# Side-chain swaps at a nanobody interface with a Bacteroidales protein

The target is a metallo-beta-lactamase domain-containing protein from Bacteroidales.

Target sequence: MNEKAIIRLVRNATLKINYAGHTILVDPVFADKGTLQSALGVYKTPRVHLVMPISEITEGVDMVLLTHNHIDHYEPSVKQYLPKDIPFYTQPQDKDTLVQDGFTSVEVIEGNKEMGNLIIYRTTGHHGFGLIGQMMGPVSGYVLMAEGLPTVYIMGDCKWEPYILEIVEKYRPDYIVVNSGGAVFPEFSKIGGCIIPDEEEVMAMLDALPTHIKLIAVHMDAIDHCQTTREILRNEARHHGADMSRLIIPEDGESIIL

Starting nanobody, numbered sequentially rather than by an antibody scheme: QVQLVESGGGLVQAGGSLRLSCAASGFQFDVFSMNWFRRAPGKEREFVAAIDTEDDETFYTDSVQGRFTISRDHAKNTVSLQMNSLRPEDTAVYYCAATDLEGFLLQLYWGQGTRVTVSA

The predicted pose of the binder on its target:
């Protein structure tokens, strides 16, 4: 019996996913409102509280996927709440940090990782273009695949670009999780724009992608450099005339049954 | 302590040239991206040019492409901006800036600025 696949938005980019008999935590951030260093130095981060206790977030979690080692995707308090031997999957550049933090089962997914009927692929992309993209450093995504379940592509903090279409053609996802916060560093916005998709880019994705693919838009309303809010994204989609059944915009704590 | 000191500003006729220089100290010069920004009277500060840590790759705003050249001397810890074919629209205070790349935490360090005036 295959269970339904469930994606729960914890906050920002932190996801709790039930998939193929596994409970997967993506990009864990457990820090309370205002306790982290902010991206712009204007507002302390995160800008909102967790809507559930950390014990609920970690309950049943049997692995972690890390897209990249930025403080809004992985922060110091995480090591207090997860078992040191939890399977922790990451990109090459971030492994040493996780080992330094005391995790003993850190693995880089180079091609794929199979765990029963679950297959995980690590994808790459760009965390911005030009100079600002180079400054942001490497970023990964993950594709979750299992017989009898919808395929899920977690883009991470990757920009929309033609390379993403190659990933979509290769893995043929049914759902794409898009980090849609339109984050900017104002000093560089005119030469590099946003370092993750904004509302206009999400509309471009909907236009370009096969119509059966649904987007799950996250990474909004929590970090001070994110200029795209849920309200901005909804308004842009309505103005664009988007098929709203293809664009899922969860609230913090909301579960999406795939 | 990071210090950035610009020099080379002045008054020049349209079509002329100037070379700005920025002396940097107090940091590992090779691991920073070095930048020039400018602020014209009544306008917001805008990006002009950058030279990145990776193989000294250069970036320019569209309005200066082909006229300005950024370069750096790793031995002297200086970054320079050669400005050719100057236009009155290039009149601004020019700022040297160093960018510390710590993933999410983007920090900018600024010089005091040097004034460039291009007369018609």
């Amino acid at each position: 019996m295959n269970e339904k696949a469930i994606i729960r938005l914890v906050r920002n980019a932190t996801l709790k996913i039930n998939y193929a008999g596994h409970t997967i935590l993506v990009d864990p951030v457990f820090a309370d409102k205002g306790t982290l260093q902010s991206a712009l130095g204007v507002y302390k981060t995160p800008r909102v509280h967790l809507v559930m206790p950390i014990s609920e977030i970690t309950e049943g979690v049997d692995m972690v996927l890390l897209t990249h080692n930025h403080i809004d995707h992985y922060e110091p308090s995480v090591k207090q709440y997860l078992p040191k031997d939890i399977p922790f999957y990451t990109q090459p550049q971030d492994k040493d940090t996780l080992v330094q933090d005391g995790f003993t089962s850190v693995e880089v997914i180079e091609g794929n990782k199979e765990m029963g009927n679950l297959i995980i692929y690590r994808t790459t992309g760009h965390h911005g273009f030009g100079l600002i993209g180079q400054m942001m450093g490497p970023v990964s995504g993950y594709v979750l695949m299992a017989e009898g379940l919808p395929t899920v592509y977690i883009m991470g903090d990757c920009k929309w670009e033609p390379y993403i279409l190659e990933i979509v053609e290769k893995y043929r996802p049914d759902y794409i999780v898009v980090n849609s916060g339109g984050a900017v560093f104002p000093e560089f916005s005119k030469i590099g724009g946003c370092i993750i998709p904004d509302e206009e880019e999400v509309m471009a994705m909907l236009d370009a992608l096969p119509t059966h693919i649904k987007l799950i838009a996250v990474h909004m309303d929590a970090i001070d450099h994110c200029q795209t809010t849920r309200e901005i994204l909804r308004n842009e989609a309505r103005h664009h005339g988007a098929d709203m059944s293809r664009l899922i915009i969860p609230e913090d704590g909301e579960s999406i049954i795939l | 302590q990071v210090q950035l000191v610009e020099s080379g500003g002045g008054l020049v006729q349209a079509g002329g040239s100037l070379r700005l220089s920025c002396a940097a100290s107090g940091f590992q010069f090779d691991v920073f991206s070095m930048n020039w920004f400018r602020r014209a009277p009544g306008k917001e500060r805008e990006f002009v040019a950058a030279i990145d840590t990776e193989d000294d790759e250069t970036f320019y705003t569209d309005s200066v492409q082909g006229r300005f050249t950024i370069s750096r001397d790793h031995a002297k810890n200086t970054v320079s901006l050669q400005m050719n074919s100057l236009r009155p629209e290039d009149t601004a205070v020019y700022y040297c800036a160093a960018t510390d790349l710590e993933g999410f935490l983007l920090q900018l360090y600024w010089g005091q600025g040097t004034r460039v005036t291009v007369s018609a």

All structures here are computed, and every effect on binding is a prediction drawn from them rather than a measurement.

## CDR3 and the target helix around Met135

The first mutant carries the CDR3 swaps T99I and L105P, and predicted binding goes down. In the starting design, Thr99 rests on target Met135 and Leu105 on target Gln37. The mutant cannot be placed reliably, so contacts do not explain the loss, and the starting design remains the baseline.

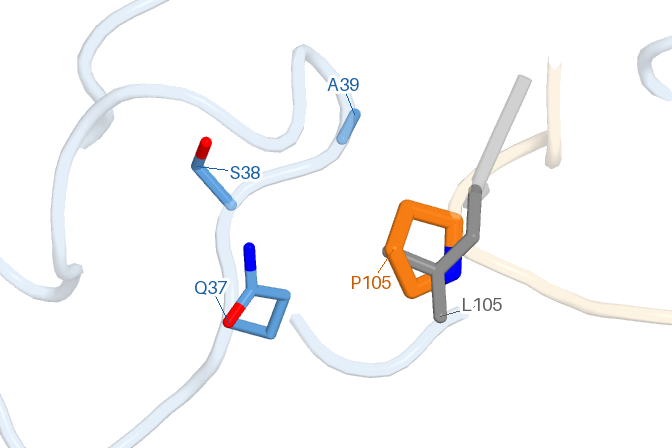
L105P beside target Gln37, Ser38 and Ala39, with the old side chain gray, the new one orange and target residues blue. Each close-up shows one of several predicted models, with close polar atoms joined by dashes; the discussion ignores those that don't recur across predictions.

With L101M and L106F, also in CDR3, predicted target engagement is comparable to the baseline. Met101 keeps target Met135 and adds Met136. Phe106 retains the leucine's contacts with target Met135, Phe185 and Phe188 and reaches Ile132 and Met136. This wider hydrophobic contact brings no evident benefit, and neither swap is kept.

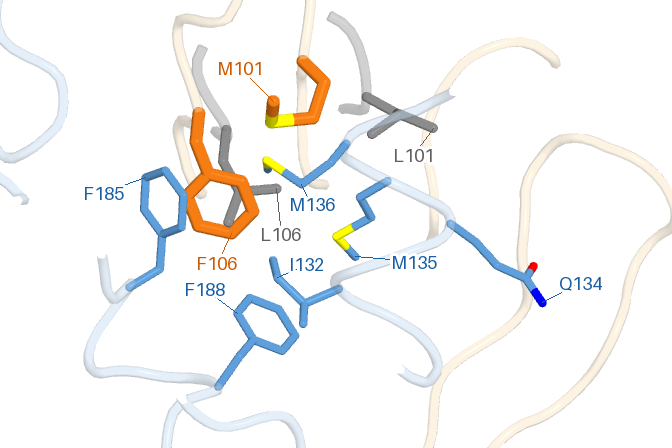
L101M and L106F among target Ile132, Met135, Met136, Phe185 and Phe188.

Under the CDR3 swaps T99M and L108Y, modeled binding is impaired. Baseline Thr99 meets target Met135, while Leu108 lies against target Glu187 and Phe188. Both replacements are bulkier, so crowding is possible, but there is no dependable pose to confirm it. The baseline stands.

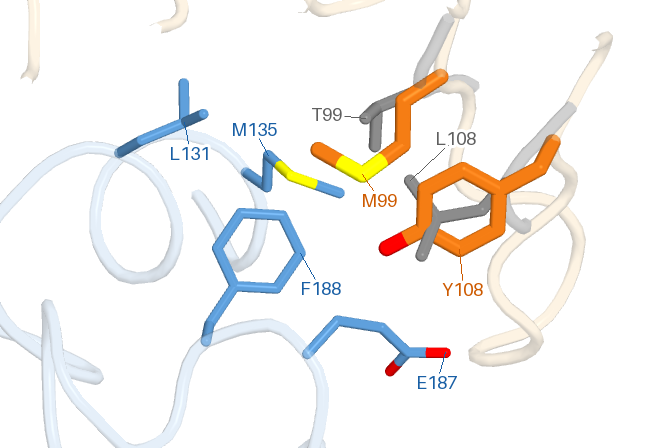
T99M and L108Y with target Leu131, Met135, Glu187 and Phe188.

Provided T99A and L101V are present in CDR3, the binder's hold is expected to tighten greatly. Both smaller residues still touch target Met135, and Val101 adds Met136. Since binder Met101 also reached that residue without a gain, a better fit of compact side chains against the helix is the likelier explanation, although neither swap is isolated. This mutant becomes the baseline.

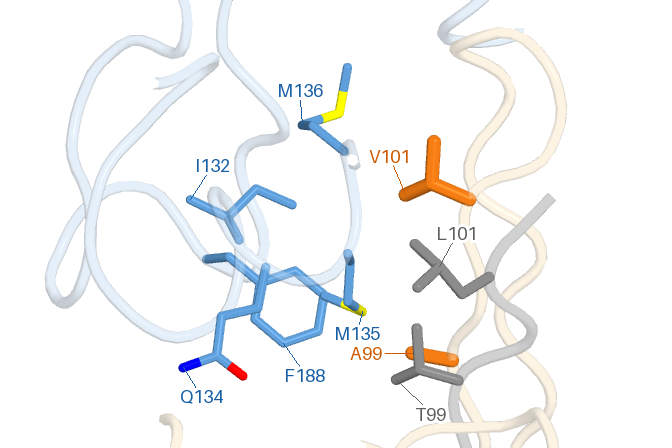
T99A and L101V with target Ile132, Gln134, Met135 and Met136.

## CDR1, CDR2 and the flanking CDR3 contacts

The complex bearing D52P in CDR2 and F104Y in CDR3 is predicted to be about as tight as the baseline. Binder position 52 trades target Leu131 for Gln134. Tyr104 keeps target Ala39, Ile71, Asp72 and Ile223, adds Thr45 and hydrogen-bonds to the Gln37 backbone, but gives up His70 and His225. Gains and losses may cancel, and the swaps are set aside.

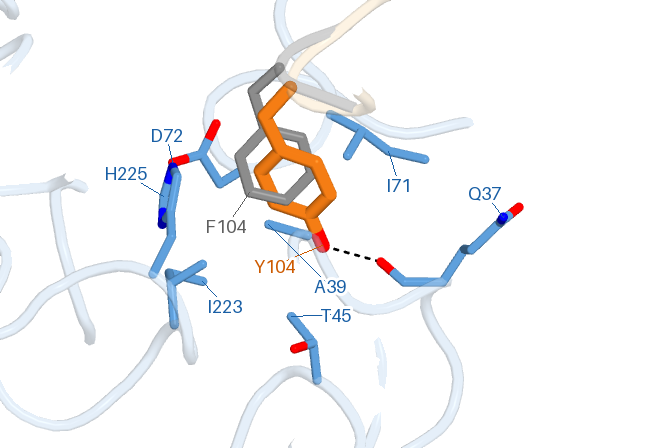
F104Y among target Gln37, Ala39, Thr45, Ile71 and His225.

For S33W in CDR1 and V101F in CDR3, predicted binding goes down. Ser33 only grazes target Leu131 and Met135, whereas Trp33 presses on both and on Gln134. Phe101 adds target Ile132 and Phe185 to the valine's methionine contacts. The contacts alone do not explain the decline, though large rings may fit this helix poorly. The baseline is unchanged.

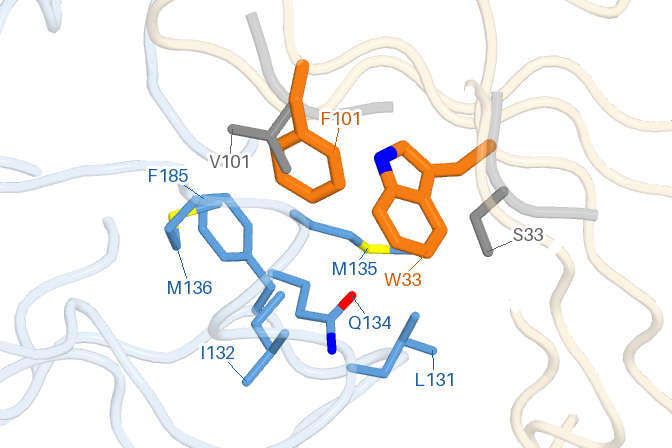
S33W and V101F with target Leu131, Ile132, Gln134, Met135 and Phe185.

The computed effect of E57D in CDR2 and L108D in CDR3 is sharply reduced engagement. In the baseline, Glu57 hydrogen-bonds to target Gln134 and Leu108 leans on target Glu187. The mutant's placement is uncertain, but a shorter Asp57 might miss its partner, and Asp108 would bring like charges together. Neither swap is retained.

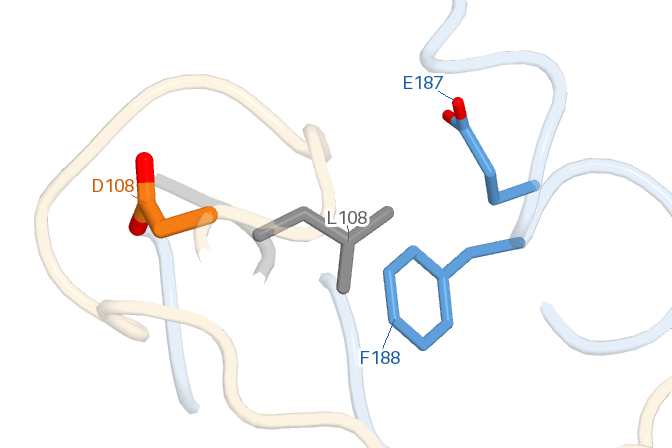
L108D near target Glu187 and Phe188, with the mutant laid onto the baseline pose.

Binding under S33D in CDR1 and E57T in CDR2 is predicted to be impaired. Asp33 meets target Met135 more fully than serine does, but Thr57 loses the hydrogen bond to target Gln134 and finds no lasting partner. Glutamate's reach may therefore matter, although the new charge at binder position 33 could also contribute. The baseline stays.

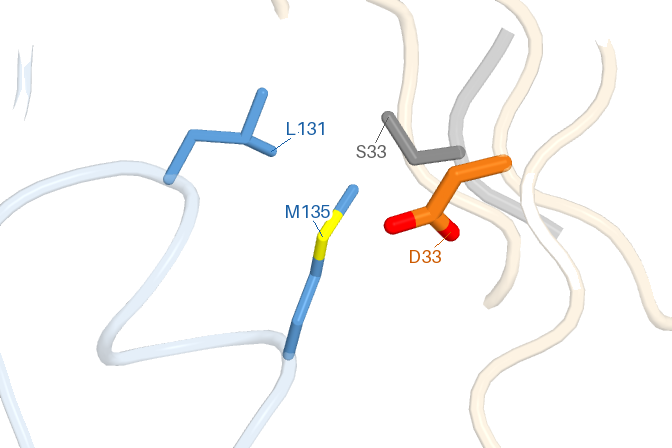
S33D beside target Leu131 and Met135.

## CDR3 at target Phe185 and Phe188

The mutant with E57L in CDR2 and L106K in CDR3 shows greatly reduced binding in the prediction. Leu57 cannot form the side-chain hydrogen bond and merely brushes target Gln134. Lys106 leaves target Phe185 and Phe188 for glancing contact with Gln37, Ser38 and Ala39, while binder Leu105 moves from Gln37 onto the vacated rings. The loop appears to rearrange to avoid burying a charge, and the mutant is dropped.

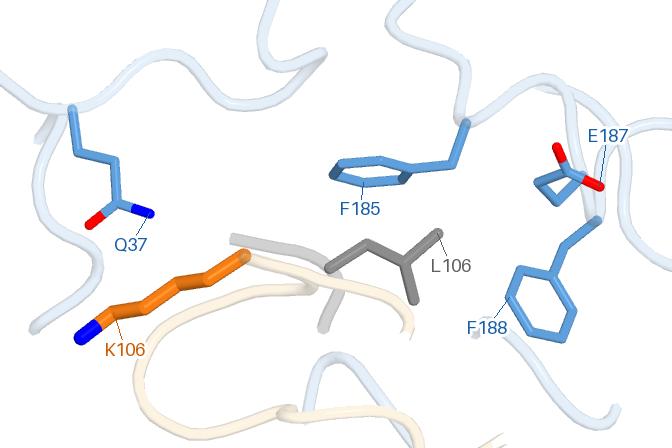
L106K with target Gln37, Phe185, Glu187 and Phe188.

The complex bearing the CDR3 swaps G103R and L106I is predicted to be tighter than the baseline. Gly103 offers a backbone hydrogen bond to target Ile71, whereas Arg103 bonds to the backbone of target Asn69 and Tyr74 and lies against His70 and Ile71. Ile106 keeps the target's Phe185 and Phe188 and adds Met135 and Met136. A long hydrogen-bond donor plausibly suits the target loop, and a branched hydrocarbon the nonpolar patch. Both swaps enter the baseline, their separate shares unknown.

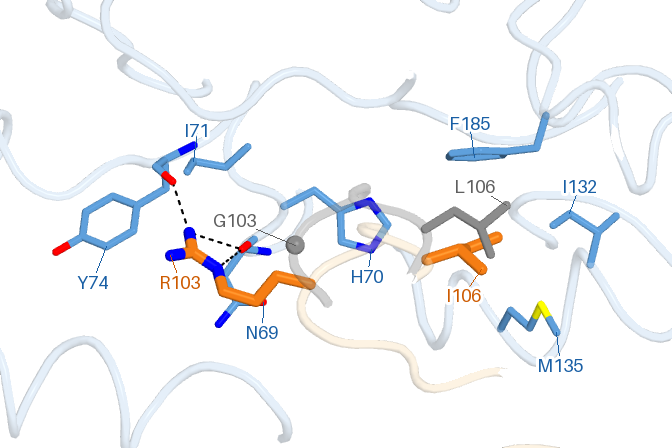
G103R and L106I with target Asn69, His70, Ile71, Tyr74, Met135 and Phe185.

With D52S in CDR2 and I106G in CDR3, predicted binding goes down steeply. Ser52 turns a faint contact with target Gln134 into a hydrogen bond, but Gly106 has no side chain to cover the methionines and phenylalanines. The pose shifts: binder Ala50 gains target Leu131, while Phe32 loses target Gln134 and Met135, and Phe104 loses target Ala39. This suggests that Ile106 anchors the binder, and the baseline is retained.

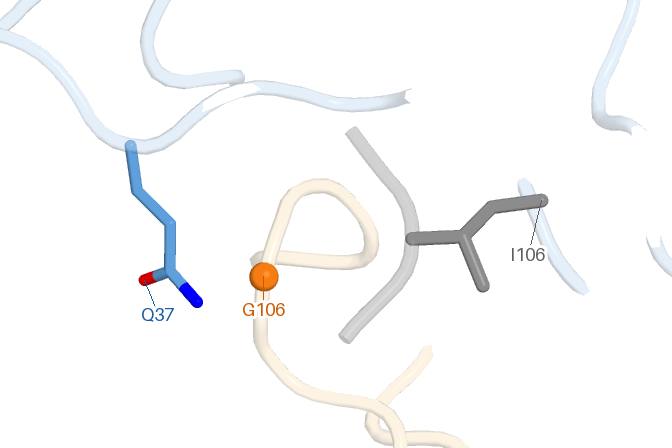
I106G near target Gln37, with the old binder laid onto the new pose.

The effect of F32M in CDR1 and I106K in CDR3 on modeled engagement is a large reduction. Baseline Phe32 covers target Gln134 and Met135, and Ile106 occupies the nonpolar patch. No trustworthy pose emerges, but the result agrees with the earlier lysine at position 106. Both swaps are discarded.

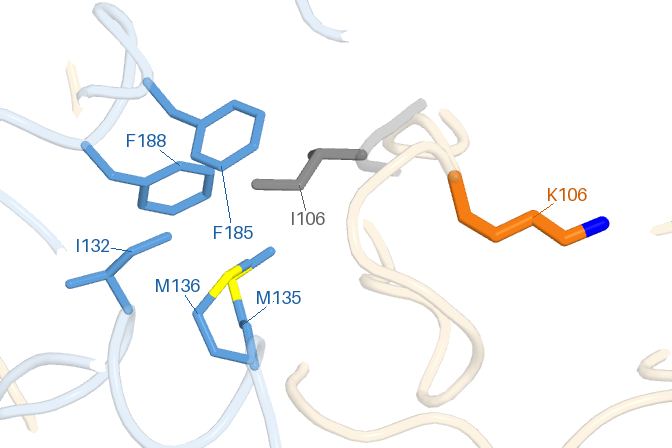
I106K among target Ile132, Met135, Met136, Phe185 and Phe188.

## The CDR3 tip and the interface margins

Binding under the CDR3 swaps F104G and L105I is predicted to improve. Phe104 contacts target Ala39, His70, Ile71, Asp72, Met136, Phe185 and His225, whereas Gly104 only skims His70, Met136 and Phe185. However, Ile105 extends from target Gln37 to Ala39 and Ile71, and Arg103 gains a backbone hydrogen bond with target Ile71. Binder Phe59 loses target Gly130. Removing the ring may let its neighbors settle closer, though the swaps are not tested separately. The pair joins the baseline.

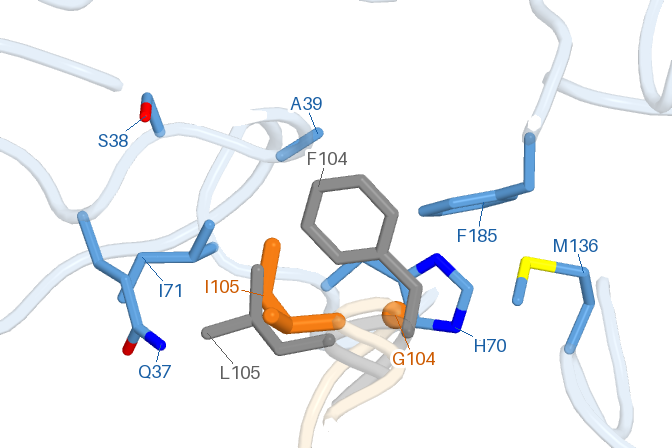
F104G and L105I with target Gln37, Ala39, His70 and Ile71.

When F59M in CDR2 and L108F in CDR3 are present, the binder's hold is expected to loosen. Met59 keeps target Leu131 but exchanges Gln134 for Gly130 and Ile191, and binder Phe32 also picks up Leu131. Phe108 meets target Glu187 and Phe188, just as leucine does. These contacts offer no clear cause, and the baseline stands.

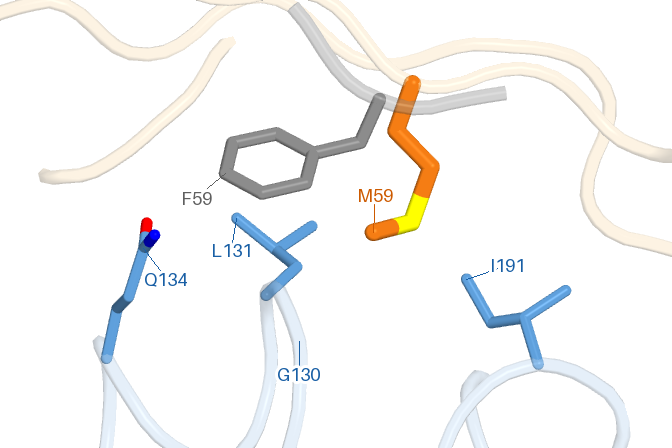
F59M with target Gly130, Leu131, Gln134 and Ile191.

The mutant with G104I and I105Q in CDR3 shows much weaker predicted binding. Ile104 packs against target Ala39, His70 and His225, while Gln105 hydrogen-bonds to target Gln37 but gives up Ala39 and Ile71. Farther away, binder Phe32 loses target Gln134 and Met135, Phe59 slides from target Gln134 to Gly130, and Ala50 gains target Leu131. Changing the tip seems to disturb packing along the helix too. Neither swap is carried forward.

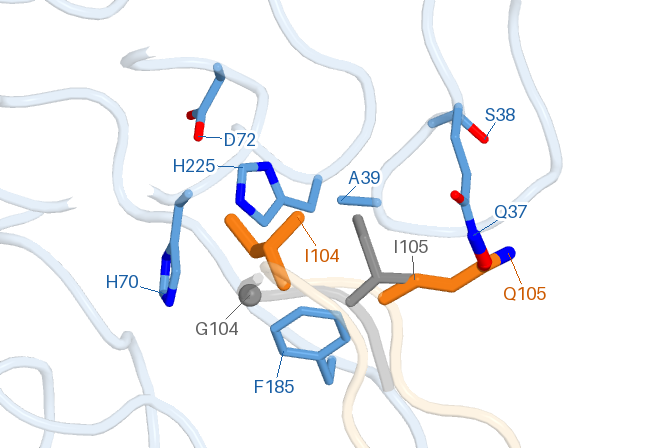
G104I and I105Q with target Gln37, Ala39, His70 and His225.

## The interface as a whole

The best design combines T99A, L101V, G103R, F104G, L105I and L106I. Its interface is confidently modeled, and it is predicted to bind far better than the starting nanobody.

Final sequence: QVQLVESGGGLVQAGGSLRLSCAASGFQFDVFSMNWFRRAPGKEREFVAAIDTEDDETFYTDSVQGRFTISRDHAKNTVSLQMNSLRPEDTAVYYCAAADVERGIIQLYWGQGTRVTVSA

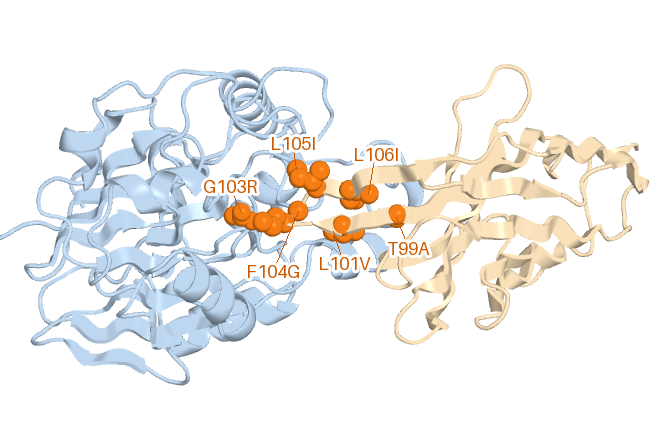
The final complex, with the target pale blue, the binder pale orange and side chains that differ from the start as orange spheres.

Because every swap is tested in a pair, preferences at single positions remain inferences. The predictions favor a hydrophobic anchor at binder position 106, with isoleucine spanning target Met135, Met136, Phe185 and Phe188, and compact Ala99 and Val101 nearby. At the CDR3 tip they favor Arg103 bonding to the target backbone at Asn69, Ile71 and Tyr74, followed by Gly104 and a nonpolar Ile105 against target Gln37, Ala39 and Ile71.

Around this core, the favored binder keeps Glu57 bonded to target Gln134, aromatic Phe32, Phe47 and Phe59 along the target helix, and Leu108 with framework Phe37 against target Glu187 and Phe188. The predictions disfavor lysine or glycine at 106, larger residues at 99, paired large rings at 33 and 101, proline or glutamine at 105, and the tested replacements of Glu57 and Leu108. Overall, they favor side chains that fit compactly over those that simply touch more of the target.